# Changes to an antibody Fv designed against a Thermotoga DUF933 protein

The target was a DUF933 domain-containing protein from an unclassified Thermotoga.

Target sequence: MKLEEELKFLPEEEAEVFRREYNLFGDKRKEFFEKVLKLLNLIRFLTATQNEARSWTIKKGSTAYEAAGLIHSDIQKGFIKVEVIPFERYVEFGSLKKAREAGAVETHGKDYIVREGDVIHFLFRA

Starting Fv, numbered sequentially along each chain: VH: EVQLVESGGGLVQPKGSLKLSCAASGFTFDDYSMNWVRQAPGKGLEWVARIRSERNGYVTYYADSVKDRFTISRDDSQSMLYLQMNNLKTEDTAMYYCVRDIMDYWGQGTSVTVSS VL: DIQMTQSPASLSASVGETVTITCRASGNVNGEVAWFQQKQGKSPQLLVYNADYLDDGVPSRFSGSGSGTQYSLKINSLQPEDFGSYYCQHGPISSATFGGGTKLEIK

The predicted pose of the binder on its target:
Amino acid sequence: MKLEEELKFLPEEEAEVFRREYNLFGDKRKEFFEKVLKLLNLIRFLTATQNEARSWTIKKGSTAYEAAGLIHSDIQKGFIKVEVIPFERYVEFGSLKKAREAGAVETHGKDYIVREGDVIHFLFRA
Amino acid sequence: EVQLVESGGGLVQPKGSLKLSCAASGFTFDDYSMNWVRQAPGKGLEWVARIRSERNGYVTYYADSVKDRFTISRDDSQSMLYLQMNNLKTEDTAMYYCVRDIMDYWGQGTSVTVSS
Amino acid sequence: DIQMTQSPASLSASVGETVTITCRASGNVNGEVAWFQQKQGKSPQLLVYNADYLDDGVPSRFSGSGSGTQYSLKINSLQPEDFGSYYCQHGPISSATFGGGTKLEIK
């Protein structure tokens, strides 16, 4: 499978977390959750680090600044910028570094409106 | 790669009008706020106007010096930013730059001269 | 209505020197200050954002610092290609304000 080929260049712990998040999106129960999310006007985005990937649920139309606050108030308080790539493109490259080198990552400020399936890296002052 | 290309500058008489354009490529234009920044000959930078994305309601903001005379607009289907300049004054003479969002990318500029 | 007061307006220095340009905001801007370089005849380029983060590709001899109302751009070991004008900037969503600029001339 195309995903497994991309994951072989990651440490095994990162690959395992990424596989779990990928399976959640591909599960048939996902169709039910997607219908519920649309009814509630919600969307999902992902954060990924070298050691962890997580999904988050937020109101459709929320800004990157608001999304930062959902994750942690310190990320919002120290907000600098976000780097964004759609999940499908992220999987294609296998890492944020490779995606950035390929020009597939977009940089945005506070008022970026988060899209369903965005992989977002928050840069902030700790 | 991100490109911003301004056009539409030129020589115009006081009280005249001019419309500037900026063609954007290499990024998802719809998702970005966009700015116009100008620089009078031999002078510093002056922010002119900002327009937010459609998802932020296309809200516009203007510097006091151009309010009610200039109109910023965008066409997301063509990835174009515009500046309609009316009732031009000699102090509007400047290089006009198309500038993305947090000002991380700048065009080369288009020159506007307002002179009798 | 934040004003950015930049100093000095002009500065002469030799290659190899270290120079510092300062910018004072009329109110607390919480580190939301950017610095731009403009070489003669060229468009401005982002150097530093959010007070002390270098944009990609900016040489490490550039550094930003500051907090509250006081911000600085430092250029270590000045090179010939560093001459030009420098601007600080603060911009909330509804506006943007540039400092008056500093013209850096190489002796």

All structures and outcomes were computed predictions, not laboratory measurements.

## 1. VH asparagine 56 to tyrosine

With tyrosine at VH 56, the predicted complex seemed more loosely bound than the template, here the starting Fv. In CDR-H2, Asn56 had hydrogen-bonded to the backbone of target Asp111 and rested against target Ile113. The variant could not be placed reliably; a bulky ring may not reproduce the short amide's bond.

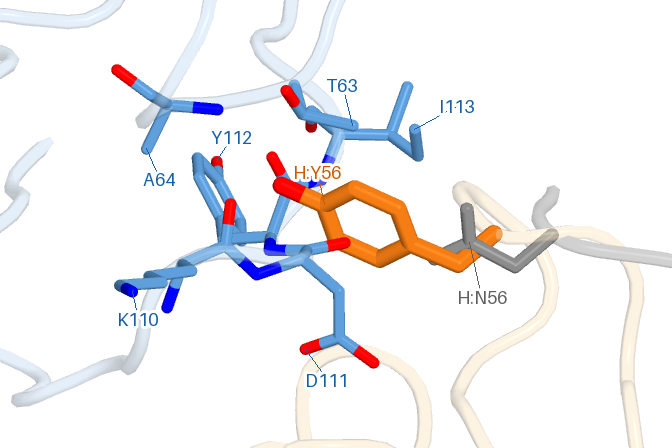
VH asparagine 56 to tyrosine, overlaid on the template pose near target Asp111 and Ile113, with the old side chain gray, the new one orange and target residues blue. Only one of the repeated predictions is pictured each time, with dashes for its possible hydrogen bonds; a bond that most other predictions lack is treated as absent in the text.

## 2. VH asparagine 56 to glutamate

Versus the template, the Glu56 variant was predicted to be the weaker binder. Its position was also uncertain. Like tyrosine, glutamate lacks asparagine's amide, and it could additionally be repelled by target Asp111. Asn56 was retained.

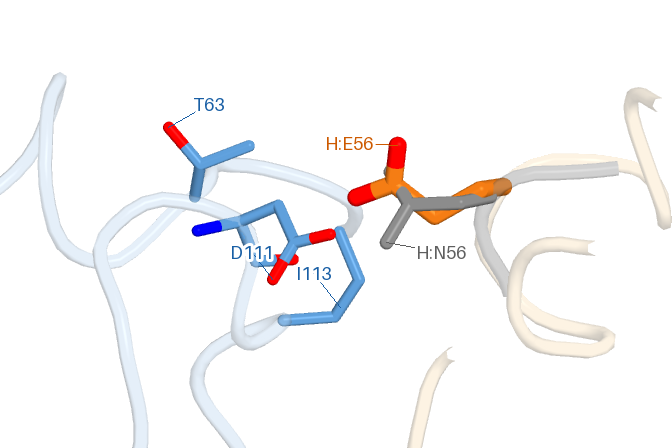
VH asparagine 56 to glutamate, with target Thr63, Asp111 and Ile113.

## 3. VL aspartate 52 to tyrosine

The computed interface with tyrosine at VL 52 was likely worse than the template's. Asp52, in CDR-L2, had formed a salt bridge with target Arg125. No dependable binding arrangement emerged, plausibly because a neutral ring cannot supply that charge pairing.

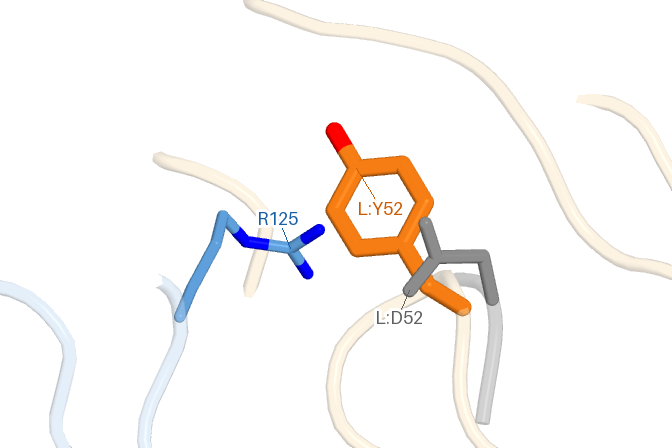
VL aspartate 52 to tyrosine, overlaid on the template pose beside target Arg125.

## 4. VL tyrosine 53 to arginine

Arginine at VL 53 likely made the Fv a looser binder in the prediction. The CDR-L2 tyrosine had lain against target Ile80. The variant's placement was unresolved, but a flexible, charged side chain probably covers this hydrophobic residue less well than a ring.

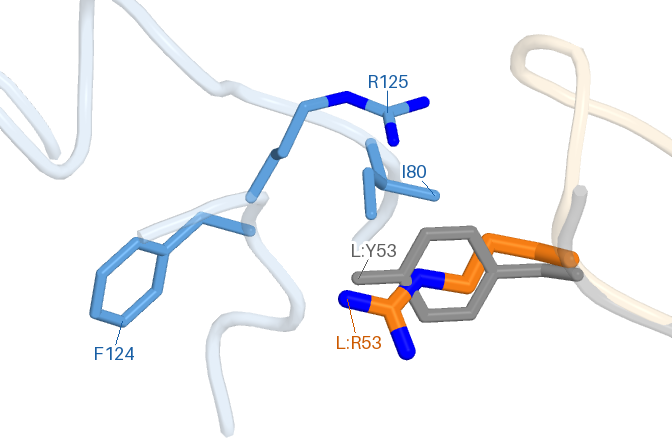
VL tyrosine 53 to arginine, overlaid on the template pose near target Ile80, Phe124 and Arg125.

## 5. VH arginine 100 to glutamine

Carrying glutamine at VH 100, the Fv formed a weaker predicted interaction than the template. Arg100, in CDR-H3, had only grazed target Thr107, and the variant had no well-defined position. So slight a contact did not explain the result.

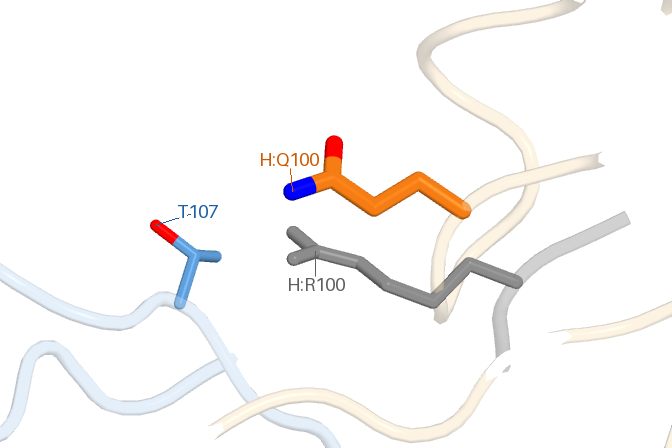
VH arginine 100 to glutamine, with target Thr107.

## 6. VH tyrosine 32 to glycine

With glycine at VH 32, the modelled complex seemed more loosely bound. In CDR-H1, Tyr32 had hydrogen-bonded to the target's Thr107 backbone and to His108, against which it also packed. Removing the side chain presumably forfeited these contacts, although the new arrangement was uncertain.

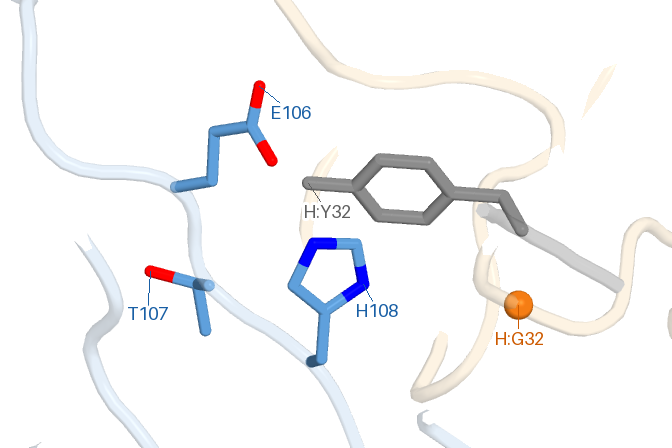
VH tyrosine 32 to glycine, with target Glu106, Thr107 and His108.

## 7. VH arginine 55 to glutamine

The Gln55 variant was probably a weaker binder than the template, according to the prediction. Arg55, in CDR-H2, had packed against target Ile113 and Arg115, despite sharing the latter's charge. The variant was not reliably positioned. The long side chain's packing may have outweighed the repulsion.

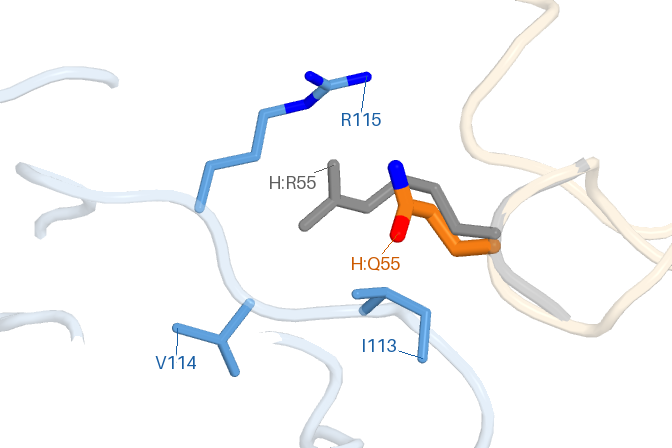
VH arginine 55 to glutamine, overlaid on the template pose near target Ile113, Val114 and Arg115.

## 8. VH aspartate 101 to glutamate

The computed interface with glutamate at VH 101 was far better than the template's. In CDR-H3, Asp101 had hydrogen-bonded to the backbone of target Gly109 while lying close to the similarly charged target Asp111. Glu101 kept that bond, no longer crowded Asp111, and both packed against and hydrogen-bonded to target His108. The extra methylene probably provided the necessary reach.

Elsewhere, VL Ile93 gained contact with target Asp111, while VH Ser33 lost its hydrogen bond to that residue. This variant became the template.

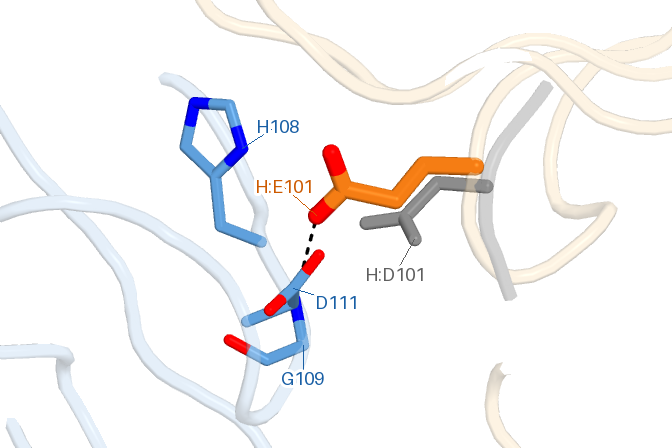
VH aspartate 101 to glutamate, with target His108, Gly109 and Asp111.

## 9. VH aspartate 31 to asparagine

Asparagine at VH 31 made the Fv a far looser predicted binder than the new template. Asp31, in CDR-H1, had touched target Tyr112 and formed a salt bridge with target Arg115, though it lay near the acidic target Glu106. The variant could not be placed with confidence. Because asparagine preserves size but removes charge, the salt bridge appeared to matter more than the nearby repulsion.

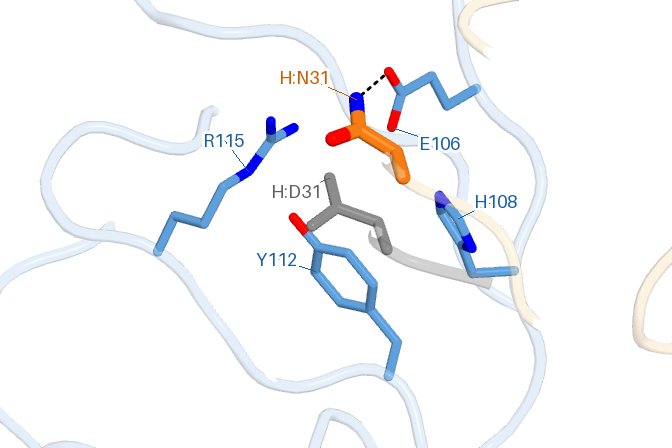
VH aspartate 31 to asparagine, with target Glu106, His108, Tyr112 and Arg115.

## 10. VL isoleucine 93 to tyrosine

Carrying tyrosine at VL 93, the Fv formed a far weaker predicted interaction. In CDR-L3, Ile93 had contacted target Asp111; the tyrosine reached both Asp111 and Lys110. VL Asn50 gained a hydrogen bond to the backbone of target Ile80, but VH Glu101 came close to the target's Asp111 charge. These contacts did not clearly explain so large a decline.

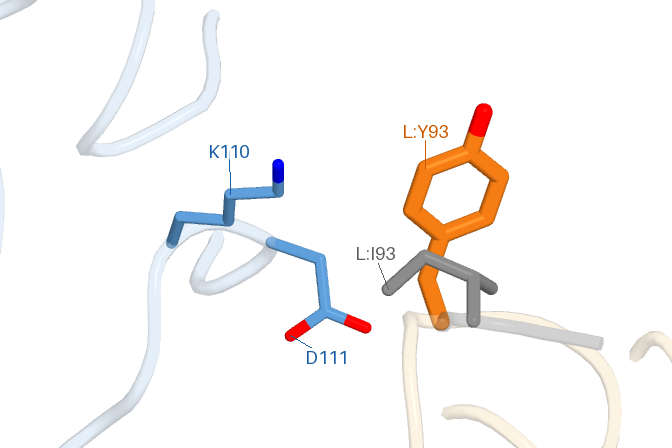
VL isoleucine 93 to tyrosine, with target Lys110 and Asp111.

## 11. VH isoleucine 102 to leucine

With leucine at VH 102, the predicted complex seemed more tightly bound. Ile102, in CDR-H3, had only brushed target Lys81, Thr107, His108 and Gly109, whereas Leu102 packed against the first three. Branching farther from the backbone probably suited this strand surface better.

VH Tyr32 gained a hydrogen bond to target Glu106, and VL framework Tyr49 gained contact with target Leu123. Three VL contacts disappeared: Asn50 with the backbone of target Phe79, Tyr53 with target Lys81, and Ile93 with target Asp111. VH Glu101 also approached Asp111, so that proximity was evidently tolerable. The template now carried Glu101 and Leu102.

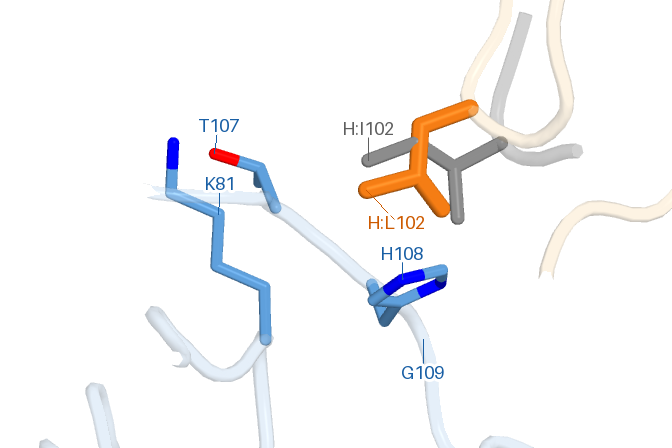
VH isoleucine 102 to leucine, with target Lys81, Thr107, His108 and Gly109.

## 12. VH tyrosine 32 to valine

Versus this template, the Val32 variant was predicted to be much the weaker binder. Tyr32 had packed against target Glu106 and His108 and hydrogen-bonded to Glu106 and the Thr107 backbone. No reliable arrangement was found. Valine, like glycine, lacks the ring and hydroxyl that this position seemed to need.

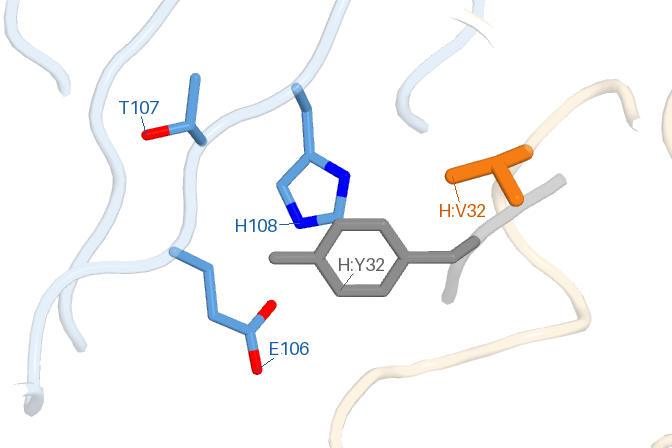
VH tyrosine 32 to valine, with target Glu106, Thr107 and His108.

## 13. VH aspartate 31 to tryptophan

The computed interface with tryptophan at VH 31 was far worse than the template's. Asp31 had still contacted target Tyr112 and paired with target Arg115, while the variant's position was indeterminate. Both a small and a large neutral replacement had now fared poorly, pointing to the lost charge.

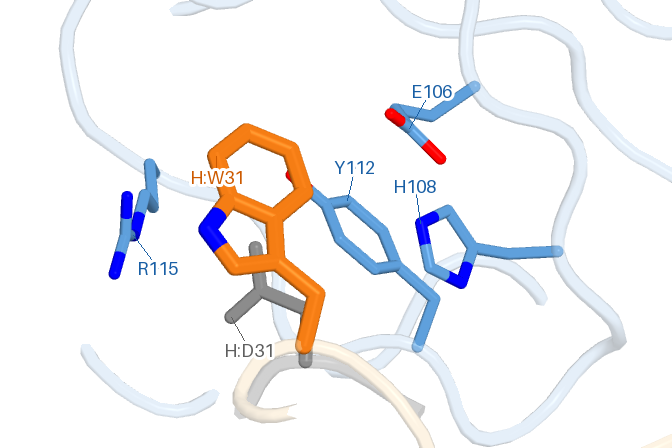
VH aspartate 31 to tryptophan, with target Glu106, His108, Tyr112 and Arg115.

## 14. VH phenylalanine 27 to tyrosine

Tyrosine at VH 27 made the Fv a far looser binder in the prediction. Phe27, in CDR-H1, had scarcely reached target Glu106, and Tyr27 made no consistent target contact. VH Thr28 lost its backbone hydrogen bond to Glu106, VH Tyr32 lost its hydrogen bond to the same residue, and VH Asp31 lost its packing against target Tyr112. The added hydroxyl may have disturbed the loop that presented all three.

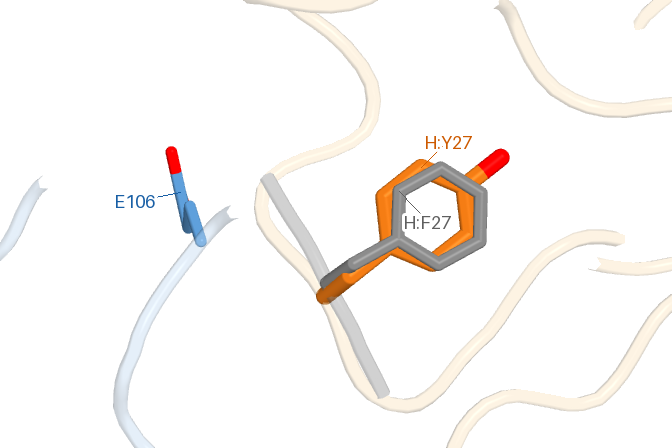
VH phenylalanine 27 to tyrosine, with target Glu106.

## 15. VH phenylalanine 27 to leucine

Carrying leucine at VH 27, the Fv formed a predicted interaction that roughly matched the template's. Leu27, like Phe27, made only marginal contact with target Glu106. Together with the tyrosine result, this suggested a supporting position that preferred a nonpolar side chain, aromatic or not. Phe27 was retained.

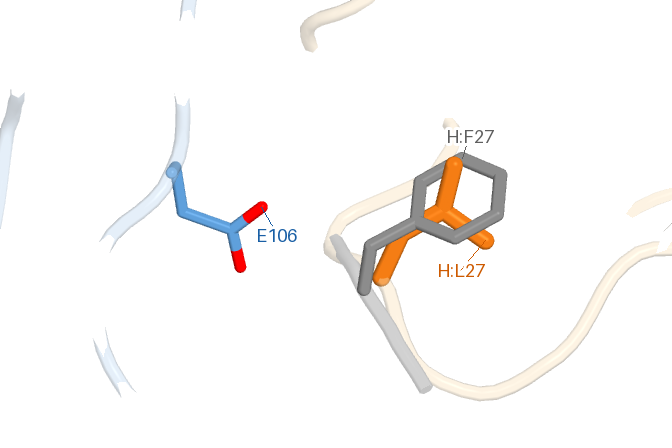
VH phenylalanine 27 to leucine, with target Glu106.

## 16. VH arginine 52 to lysine

With lysine at VH 52, the modelled complex seemed more loosely bound. In CDR-H2, Arg52 had both packed against target Asp111 and formed a salt bridge with it. Lys52 kept only the bridge, suggesting that arginine's broad guanidinium group contributed shape as well as charge.

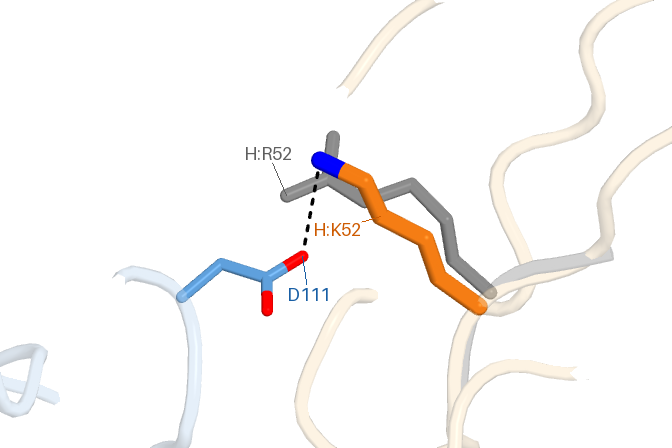
VH arginine 52 to lysine, with target Asp111.

## Final design and what the predictions favored

The best design carried two CDR-H3 changes, VH aspartate 101 to glutamate and isoleucine 102 to leucine. It was predicted to bind far better than the starting Fv, with moderate confidence in the modelled interface.

Final Fv: VH: EVQLVESGGGLVQPKGSLKLSCAASGFTFDDYSMNWVRQAPGKGLEWVARIRSERNGYVTYYADSVKDRFTISRDDSQSMLYLQMNNLKTEDTAMYYCVRELMDYWGQGTSVTVSS VL: DIQMTQSPASLSASVGETVTITCRASGNVNGEVAWFQQKQGKSPQLLVYNADYLDDGVPSRFSGSGSGTQYSLKINSLQPEDFGSYYCQHGPISSATFGGGTKLEIK

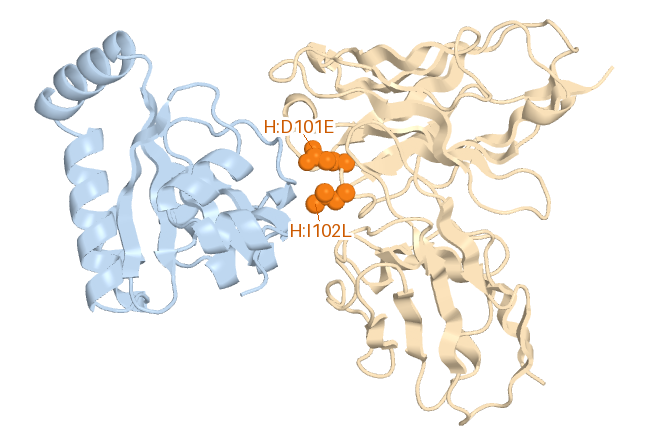
The final complex, with the target pale blue, the Fv pale orange and the changed side chains as orange spheres.

The predictions favored close packing and hydrogen bonding along target residues 106 to 109: glutamate at VH 101, leucine at VH 102 and tyrosine at VH 32, apparently supported by a nonpolar VH 27. Around this center they favored complementary charges, with VH Asp31 facing target Arg115, VH Arg52 facing target Asp111 and VL Asp52 facing target Arg125. VH Arg55 and Asn56 were preferred beside target Ile113, and VL Tyr53 over target Ile80. Contacts from VH Thr28 and VL Glu32, Tyr49 and Asn50 were present, but those positions went untested.

The predictions disfavored neutralizing salt bridges, shrinking VH Tyr32, replacing VH Arg100, and introducing tyrosine at VH 27, VH 56 or VL 93. Both gains came from conservative changes that appeared to refine reach or branching, although equally conservative changes at VH 27 and VH 52 weakened predicted binding.